# Designing a minibinder against a Mucilaginibacter sigma24-family subunit

The target is a DNA-directed RNA polymerase specialized sigma subunit of the sigma24 family, from Mucilaginibacter.

Target sequence: MLADTDDGALLGLLHNKNTRREAFEQVLKKYQQKIYFFLRRTGLEHEVTDELVQDVFLKFWKLPNAEQESNSLIITLYRLSVARLKNSHPAGLQGLTQQEQIIVVLKTQEDFDFQEIAQIVAIPVNEVRSLFKTGIIKINDQL

Starting binder: MSEEKSFEELVREKVRRYIGDPDDVIRMYLNPNSPGYREYWTELMLYMIDNLDDEDIAAFRRRQREGWRRLRREYPEAYEEARRAVRRR

Backbone model:
Amino acid sequence: MLADTDDGALLGLLHNKNTRREAFEQVLKKYQQKIYFFLRRTGLEHEVTDELVQDVFLKFWKLPNAEQESNSLIITLYRLSVARLKNSHPAGLQGLTQQEQIIVVLKTQEDFDFQEIAQIVAIPVNEVRSLFKTGIIKINDQL
Amino acid sequence: MSEEKSFEELVREKVRRYIGDPDDVIRMYLNPNSPGYREYWTELMLYMIDNLDDEDIAAFRRRQREGWRRLRREYPEAYEEARRAVRRR
């Protein structure tokens, strides 16, 4: 029943070596599908996506506690996901740059606000707003 | 002894437990919406953190890709059907 456990409680359990393995199992169960489908929505095929999701959670497992604590659990997982996307080199869809595509997906399909997106993509929030506007204009021009 | 189970061996173990059509096992493990996929994936991740360092993970990934290529050759219809099913999300 740890699936209903608050993310702050899960982070605390991750920082205790006696509970971290069980907490990690619950993180996997809670977030694996969410990260998987986020990556699919950016245009990746199943086999590439499955490997990248593994990489995201393996990287998360190895993060120092300070890096895990600097953001919420969900923000941290999405930051790692965006970092892995940059290495996979998918072109943006329909004339969007990769970064425009990521921001559009995060805003419209993952329901993050612009401050959260700025944390996820590691750029200032005003730049996030600008890239989002540009991405939406490009999508609308393709009616 | 069994510390270097190949991806094919892991899949074959699951096939043996599901006495039936191996194509059903392939469809289950390539479909991210199935409970079998989530359990398999979780077990795989826990196996990796318990048993493999970074070099071991790279080698395991190579064997994993090779195993999927072999299953694609041996069960092409089930493999392609499973790949198409994941595009529904």

All structures and outcomes here come from computed models of the binding interface, and none has been measured.

## Round 1

I49M changes an isoleucine in binder helix 3 that rests against target F24 and W61. Predicted binding is reduced. Methionine reaches the same rings, but binder L46 loses target E25 and binder R61 loses its salt bridge to target E51. This aromatic patch may prefer a compact, branched side chain to a flexible one.

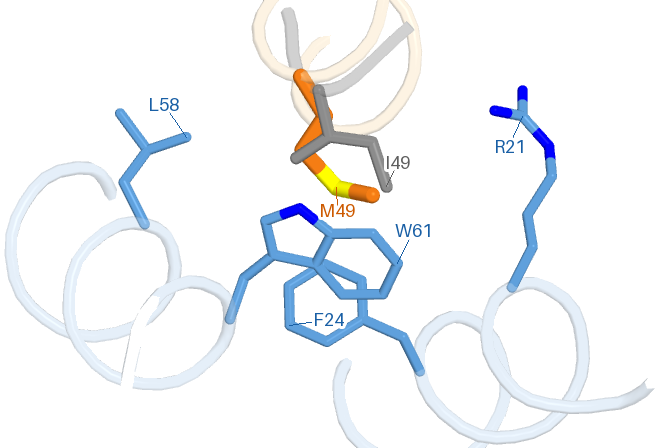
I49M beside target F24 and W61, with the old side chain gray, the new one orange and target residues blue. Throughout, dashed lines are the polar contacts of just the one model drawn; the text goes by what most predictions agree on, which may be fewer bonds.

## Round 2

Y37R/I49Q/Y79W replaces the isoleucine and the tyrosines that hydrogen-bond to target D50 and E47, respectively. The variant falls far behind in the prediction, with no reliable docking arrangement. A polar amide on the aromatic patch is a plausible cause, though either tyrosine swap could contribute.

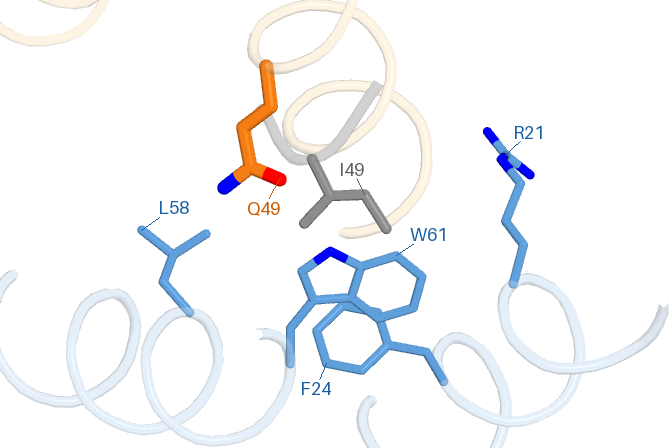
I49Q overlaid on the current lead's pose, near target F24 and W61.

## Round 3

D50E/D54S/R65Q alters binder residues that form salt bridges with target R21, K62 and E51, respectively. Predicted binding is essentially unchanged. Glutamate keeps the bridge to R21, serine hydrogen-bonds to K62, and glutamine lies against E51. Neutral polar contacts seem an adequate substitute at the latter positions.

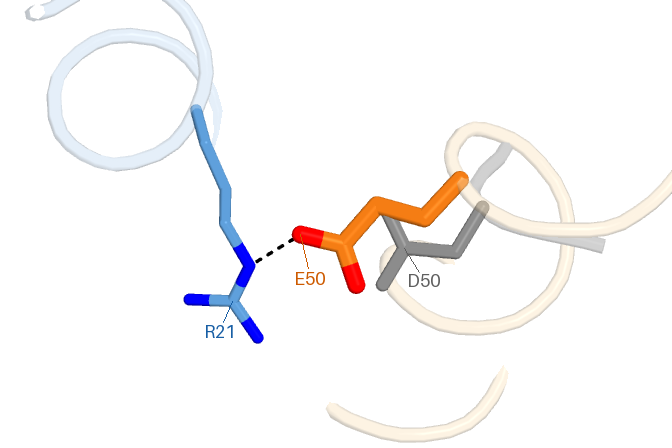
D50E next to target R21.

## Round 4

N33D/W41F/R83E spans the binder. Loop residue N33 touches target F37. W41, in helix 3, sits among target L28, Q32, V53, Q54 and F57 and hydrogen-bonds to target D50. R83, in helix 5, pairs with target E45 and E47.

Predicted affinity is higher, and this becomes the current lead. Binder D33 adds a hydrogen bond to target Q33, while F41 keeps most of the pocket, giving up L28 and D50. Binder E83 now pairs with target R40, and binder R72 picks up target E45. Better charge pairing or a better pocket fit could explain the gain, but neither is tested alone.

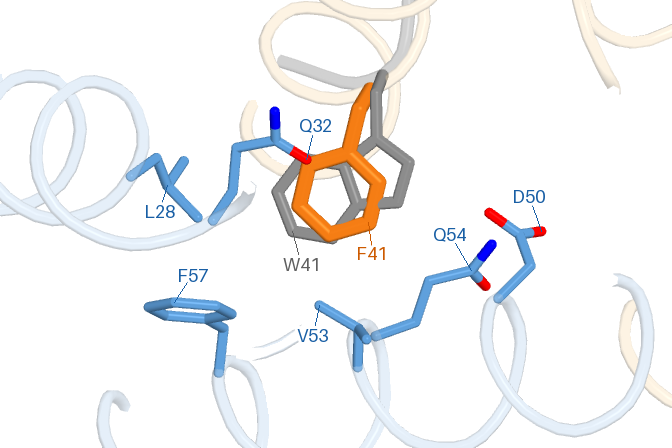
W41F among target L28, Q32, D50, V53, Q54 and F57.

## Round 5

In Y40I/I57F/Q64N, binder Y40 has no lasting target contact, I57 leans on target L58, and Q64 hydrogen-bonds to target D50. Predicted binding is sharply reduced, and the model cannot place the binder with confidence. Phenylalanine might crowd L58, asparagine might fall short of D50, or removing the tyrosine might unsettle the binder's fold.

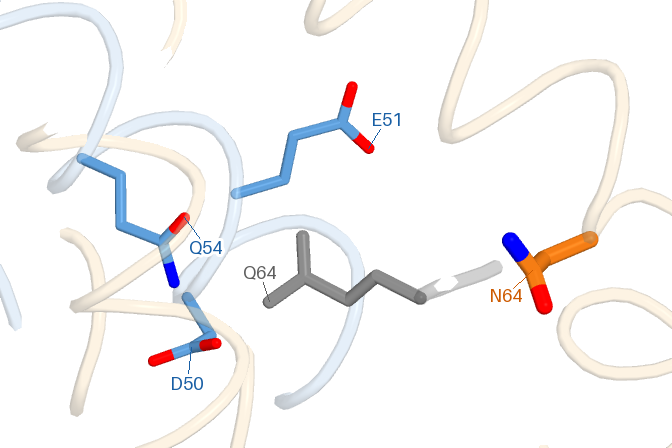
Q64N superimposed on the current lead's pose, near target D50, E51 and Q54.

## Round 6

R38Q swaps a helix 3 arginine lying against target Q33. Predicted affinity holds about level. The glutamine only grazes target Q32 and Q33, suggesting that the arginine's contact contributes little.

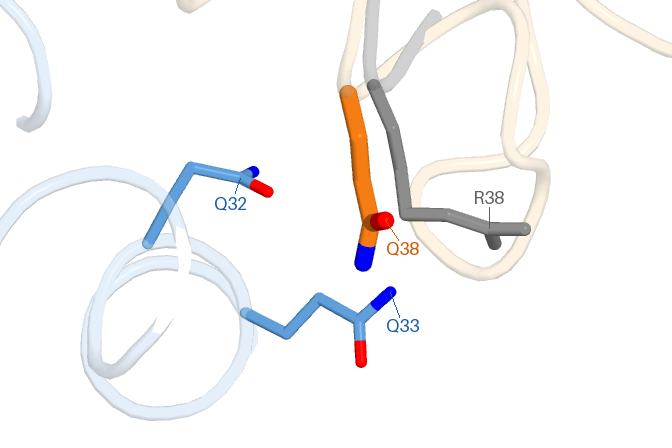
R38Q beside target Q32 and Q33.

## Round 7

Y29D/M45Y/W68H changes a tyrosine that brushes target H46, a methionine nestled among target F24, L28, Q54, F57 and L58, and a tryptophan covering target H46 and E47. The prediction puts it roughly even with the current lead.

Binder Y45 reaches target V53 but leaves F24 and L58, and binder H68 retains only E47. Binder D29 makes a backbone hydrogen bond with H46 while approaching the like-charged target D50. Gains and losses may cancel.

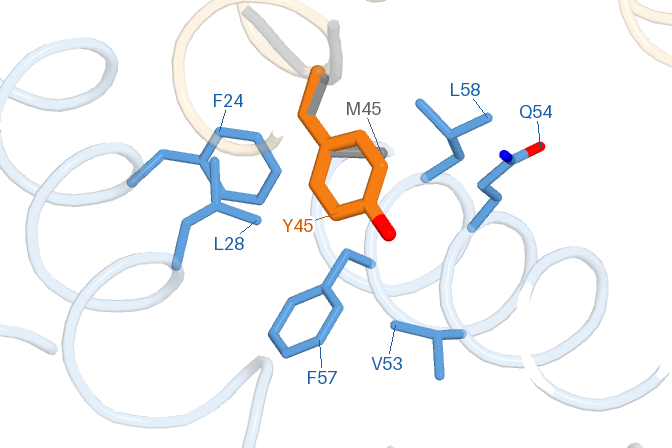
M45Y among target F24, L28, V53, Q54, F57 and L58.

## Round 8

R38L/Y40R/E83G replaces the arginine on target Q33, the tyrosine with no lasting target contact, and the glutamate paired with target R40. Predicted binding stays much the same. Leucine settles against target K29 and Q32, the new arginine finds no steady partner, and glycine gives up the salt bridge. That bridge appears dispensable, although a new hydrogen bond from binder Y18 to target D50 may compensate.

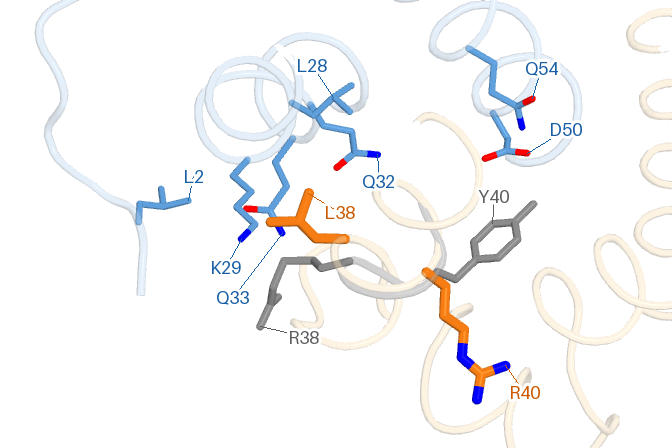
R38L and Y40R, with target K29, Q32, Q33 and D50 among the residues drawn.

## Round 9

I49V/Q64R/W68F changes the binder's contacts with target F24 and W61, with D50, and with H46 and E47, respectively. There is no clear shift in predicted affinity. Valine and phenylalanine keep their predecessors' partners, and arginine turns the hydrogen bond to target D50 into a salt bridge. Tolerance of valine fits a preference for branched hydrophobic residues at binder position 49.

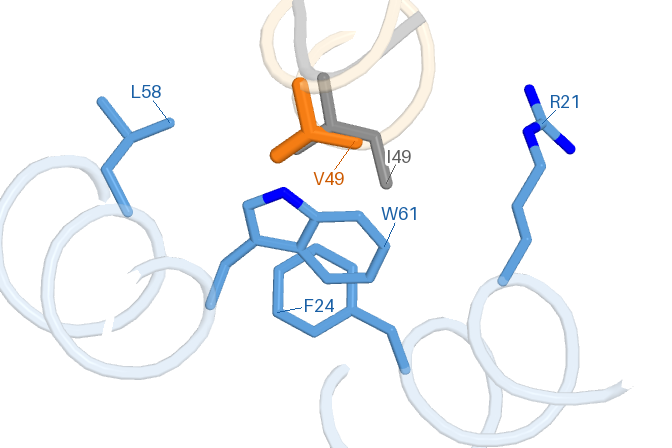
I49V beside target F24 and W61.

## Round 10

I49V/W68Y/V86S again shortens the isoleucine and replaces the tryptophan, and also swaps a helix 5 valine touching target F37 and R40. Predicted binding is about unchanged. Valine 49 keeps its aromatic partners, binder Y68 hydrogen-bonds to target H46 and D50, and binder S86 hydrogen-bonds to R40. The new bonds may merely offset the lost packing on F37.

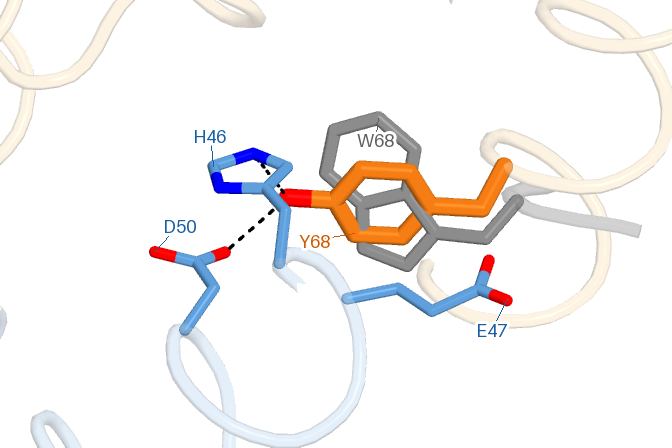
W68Y with target H46, E47 and D50.

## Round 11

M45E/R72Q/Y79F replaces the methionine in the target's hydrophobic groove, the arginine bridging target E45 and E47, and the tyrosine hydrogen-bonded to E47. Predicted affinity is much lower, and no dependable complex emerges. Burying a carboxylate among leucines and phenylalanines is probably costly, but the other swaps also strip polar partners from E47.

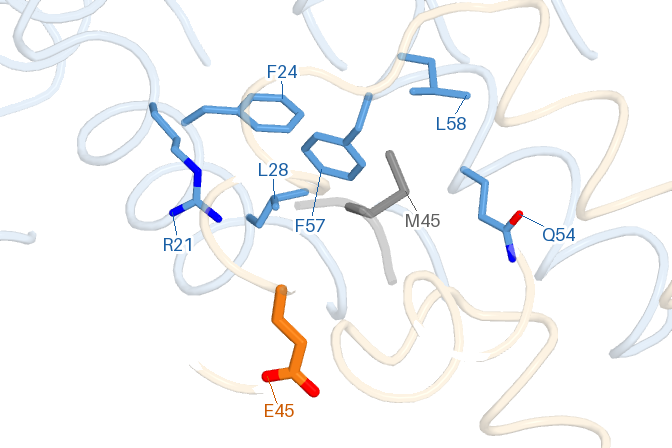
M45E overlaid on the current lead's pose, among target F24, L28, F57 and L58.

## Round 12

R61H changes a helix 4 arginine that lies along target E51 and Q54, hydrogen-bonds to Q54 and forms a salt bridge with target D55. It comes out ahead in the prediction and is carried forward. Histidine keeps the E51 contact and the Q54 hydrogen bond but drops the salt bridge. The contacts alone do not explain the gain; perhaps a shorter, stiffer side chain costs less to hold in place.

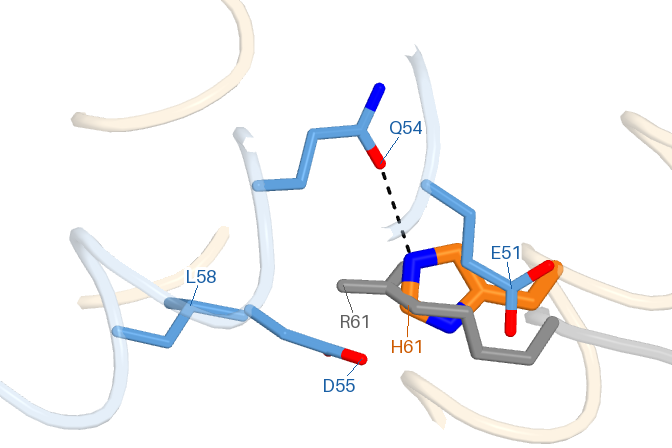
R61H near target E51, Q54, D55 and L58.

## Round 13

I49H/Y79K/V86Q replaces binder residues touching target F24 and W61, E47, and R40, respectively. The variant lands far behind in the prediction, its placement uncertain. As in round 2, a polar residue faces the aromatic patch, but binder Y79 is also lost again, so the causes cannot be separated.

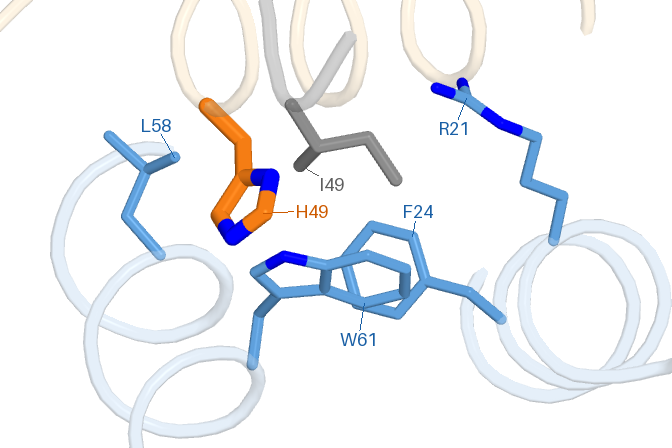
I49H beside target F24 and W61.

## Round 14

R38M swaps an arginine that now only skims target Q32 and Q33. Predicted binding hardly moves. Methionine lies against target K29 and Q32, as leucine did, so this position seems largely indifferent to the side chains tried.

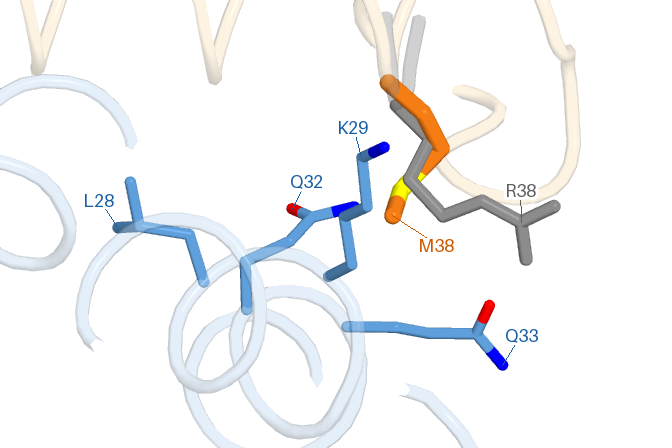
R38M near target L28, K29, Q32 and Q33.

## Round 15

M48Y/I49F/R87I replaces the methionine on target L58, the isoleucine on target F24 and W61, and an arginine close to the like-charged target R40. Predicted affinity drops steeply, and the model settles on no trustworthy pose. Adjacent rings on helix 3 may be too bulky, outweighing any relief of charge repulsion.

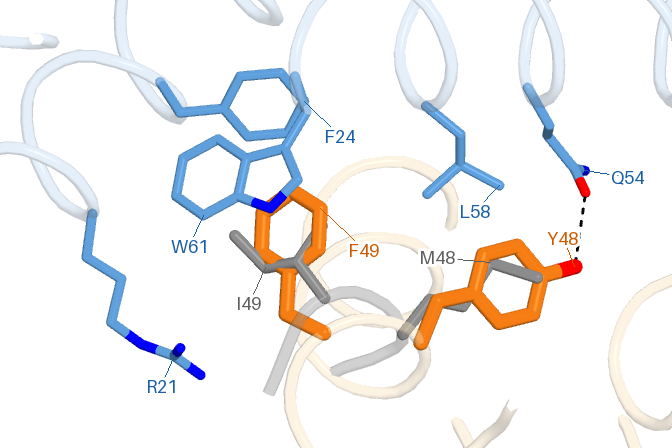
I49F and M48Y with target F24, L58 and W61.

## Round 16

In V25E/L44K/W68Y, binder V25 has no steady target partner, L44 just grazes target Q54, and W68 covers target H46 and E47 while hydrogen-bonding to target D50. Predicted binding is improved, making this the current lead.

Binder K44 forms a salt bridge with D50, binder Y68 hydrogen-bonds to both H46 and D50, and binder E25 stays out of contact. The tyrosine made the same bonds in round 10 without a net gain, which points toward the lysine or the combination, though no variant isolates it.

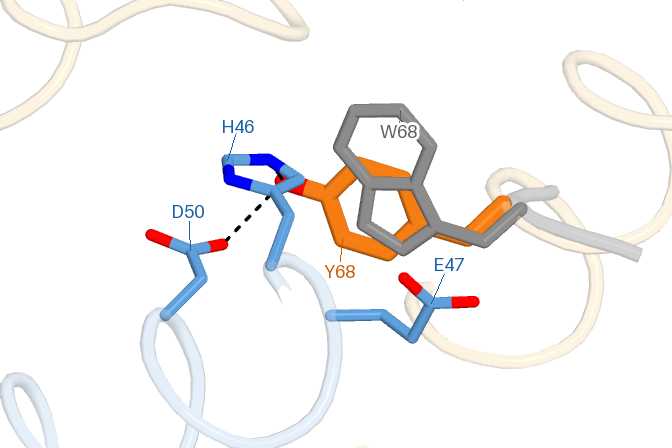
W68Y with target H46, E47 and D50.

## Round 17

S6R/L10F/V15I changes residues in the binder's opening loop and helix 1, none in steady contact with the target. Predicted affinity is lower. The replacements make no lasting target contacts either, so the interface offers no explanation; the binder's own packing may be disturbed.

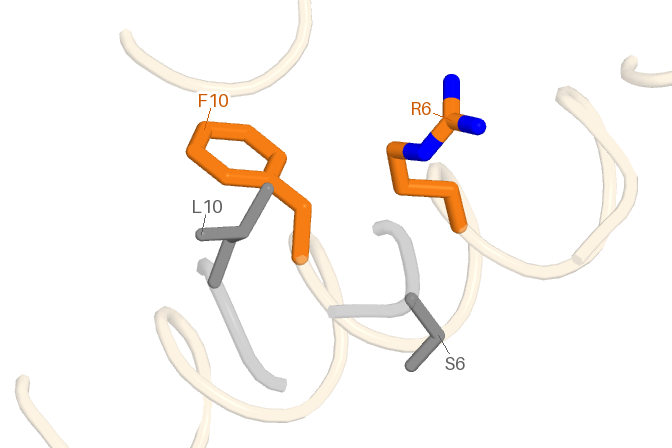
S6R and L10F, with no target residue close enough to be drawn.

## Round 18

Y79G removes the helix 5 tyrosine that hydrogen-bonds to target E47. It comes out behind in the prediction. Glycine makes no steady contact, and binder D33, R38 and T42 lose packing on target F37, K29 and L28, respectively. The tyrosine may both anchor E47 and brace the fold, while glycine tends to destabilize helices.

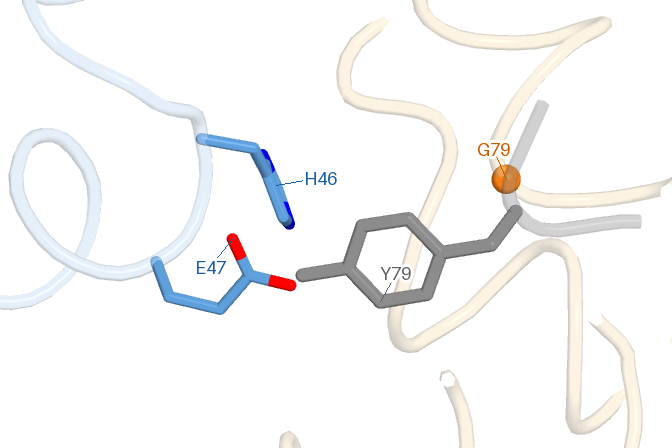
Y79G near target H46 and E47.

## What the predictions favor

The best design overall comes from round 16 and carries V25E/N33D/W41F/L44K/R61H/W68Y/R83E. Its interface is modelled with confidence, and its predicted affinity is far higher than the starting binder's.

Final binder: MSEEKSFEELVREKVRRYIGDPDDEIRMYLNPDSPGYREYFTEKMLYMIDNLDDEDIAAFHRRQREGYRRLRREYPEAYEEAERAVRRR

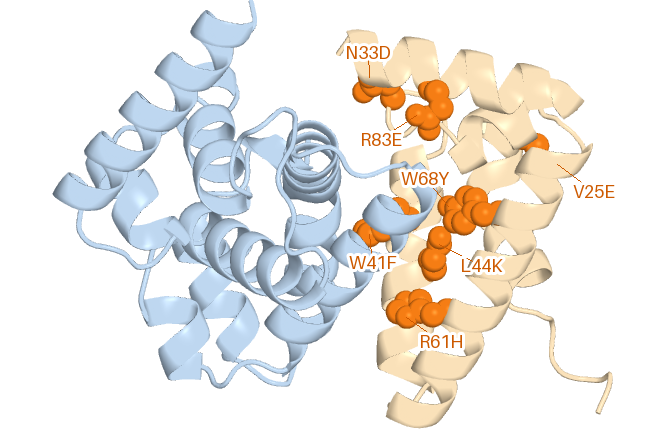
The final complex, with the target pale blue, the binder pale orange and side chains that differ from the start as orange spheres.

The predictions favor a hydrophobic core in which binder F41, M45, M48, I49 and I57 cover target F24, L28, V53, F57, L58 and W61. Position 49 appears to want isoleucine or valine, and position 45 an uncharged packing residue such as methionine or tyrosine.

The target's acidic stretch, from E45 to E51, is best met with hydrogen-bond donors and positive charge: binder Y37, K44 and Y68 at target D50, and binder R72 and Y79 at target E47. Histidine is favored over arginine at binder position 61, beside target Q54. Binder position 38 is permissive, and the salt bridges from positions 54, 65 and 83 seem replaceable.

Avoid removing binder Y79, and be wary of polar or charged residues in the core or added bulk at positions 48, 49 and 57, although those core warnings rest on combined swaps. Even changes away from the interface, around helix 1, can reduce predicted binding.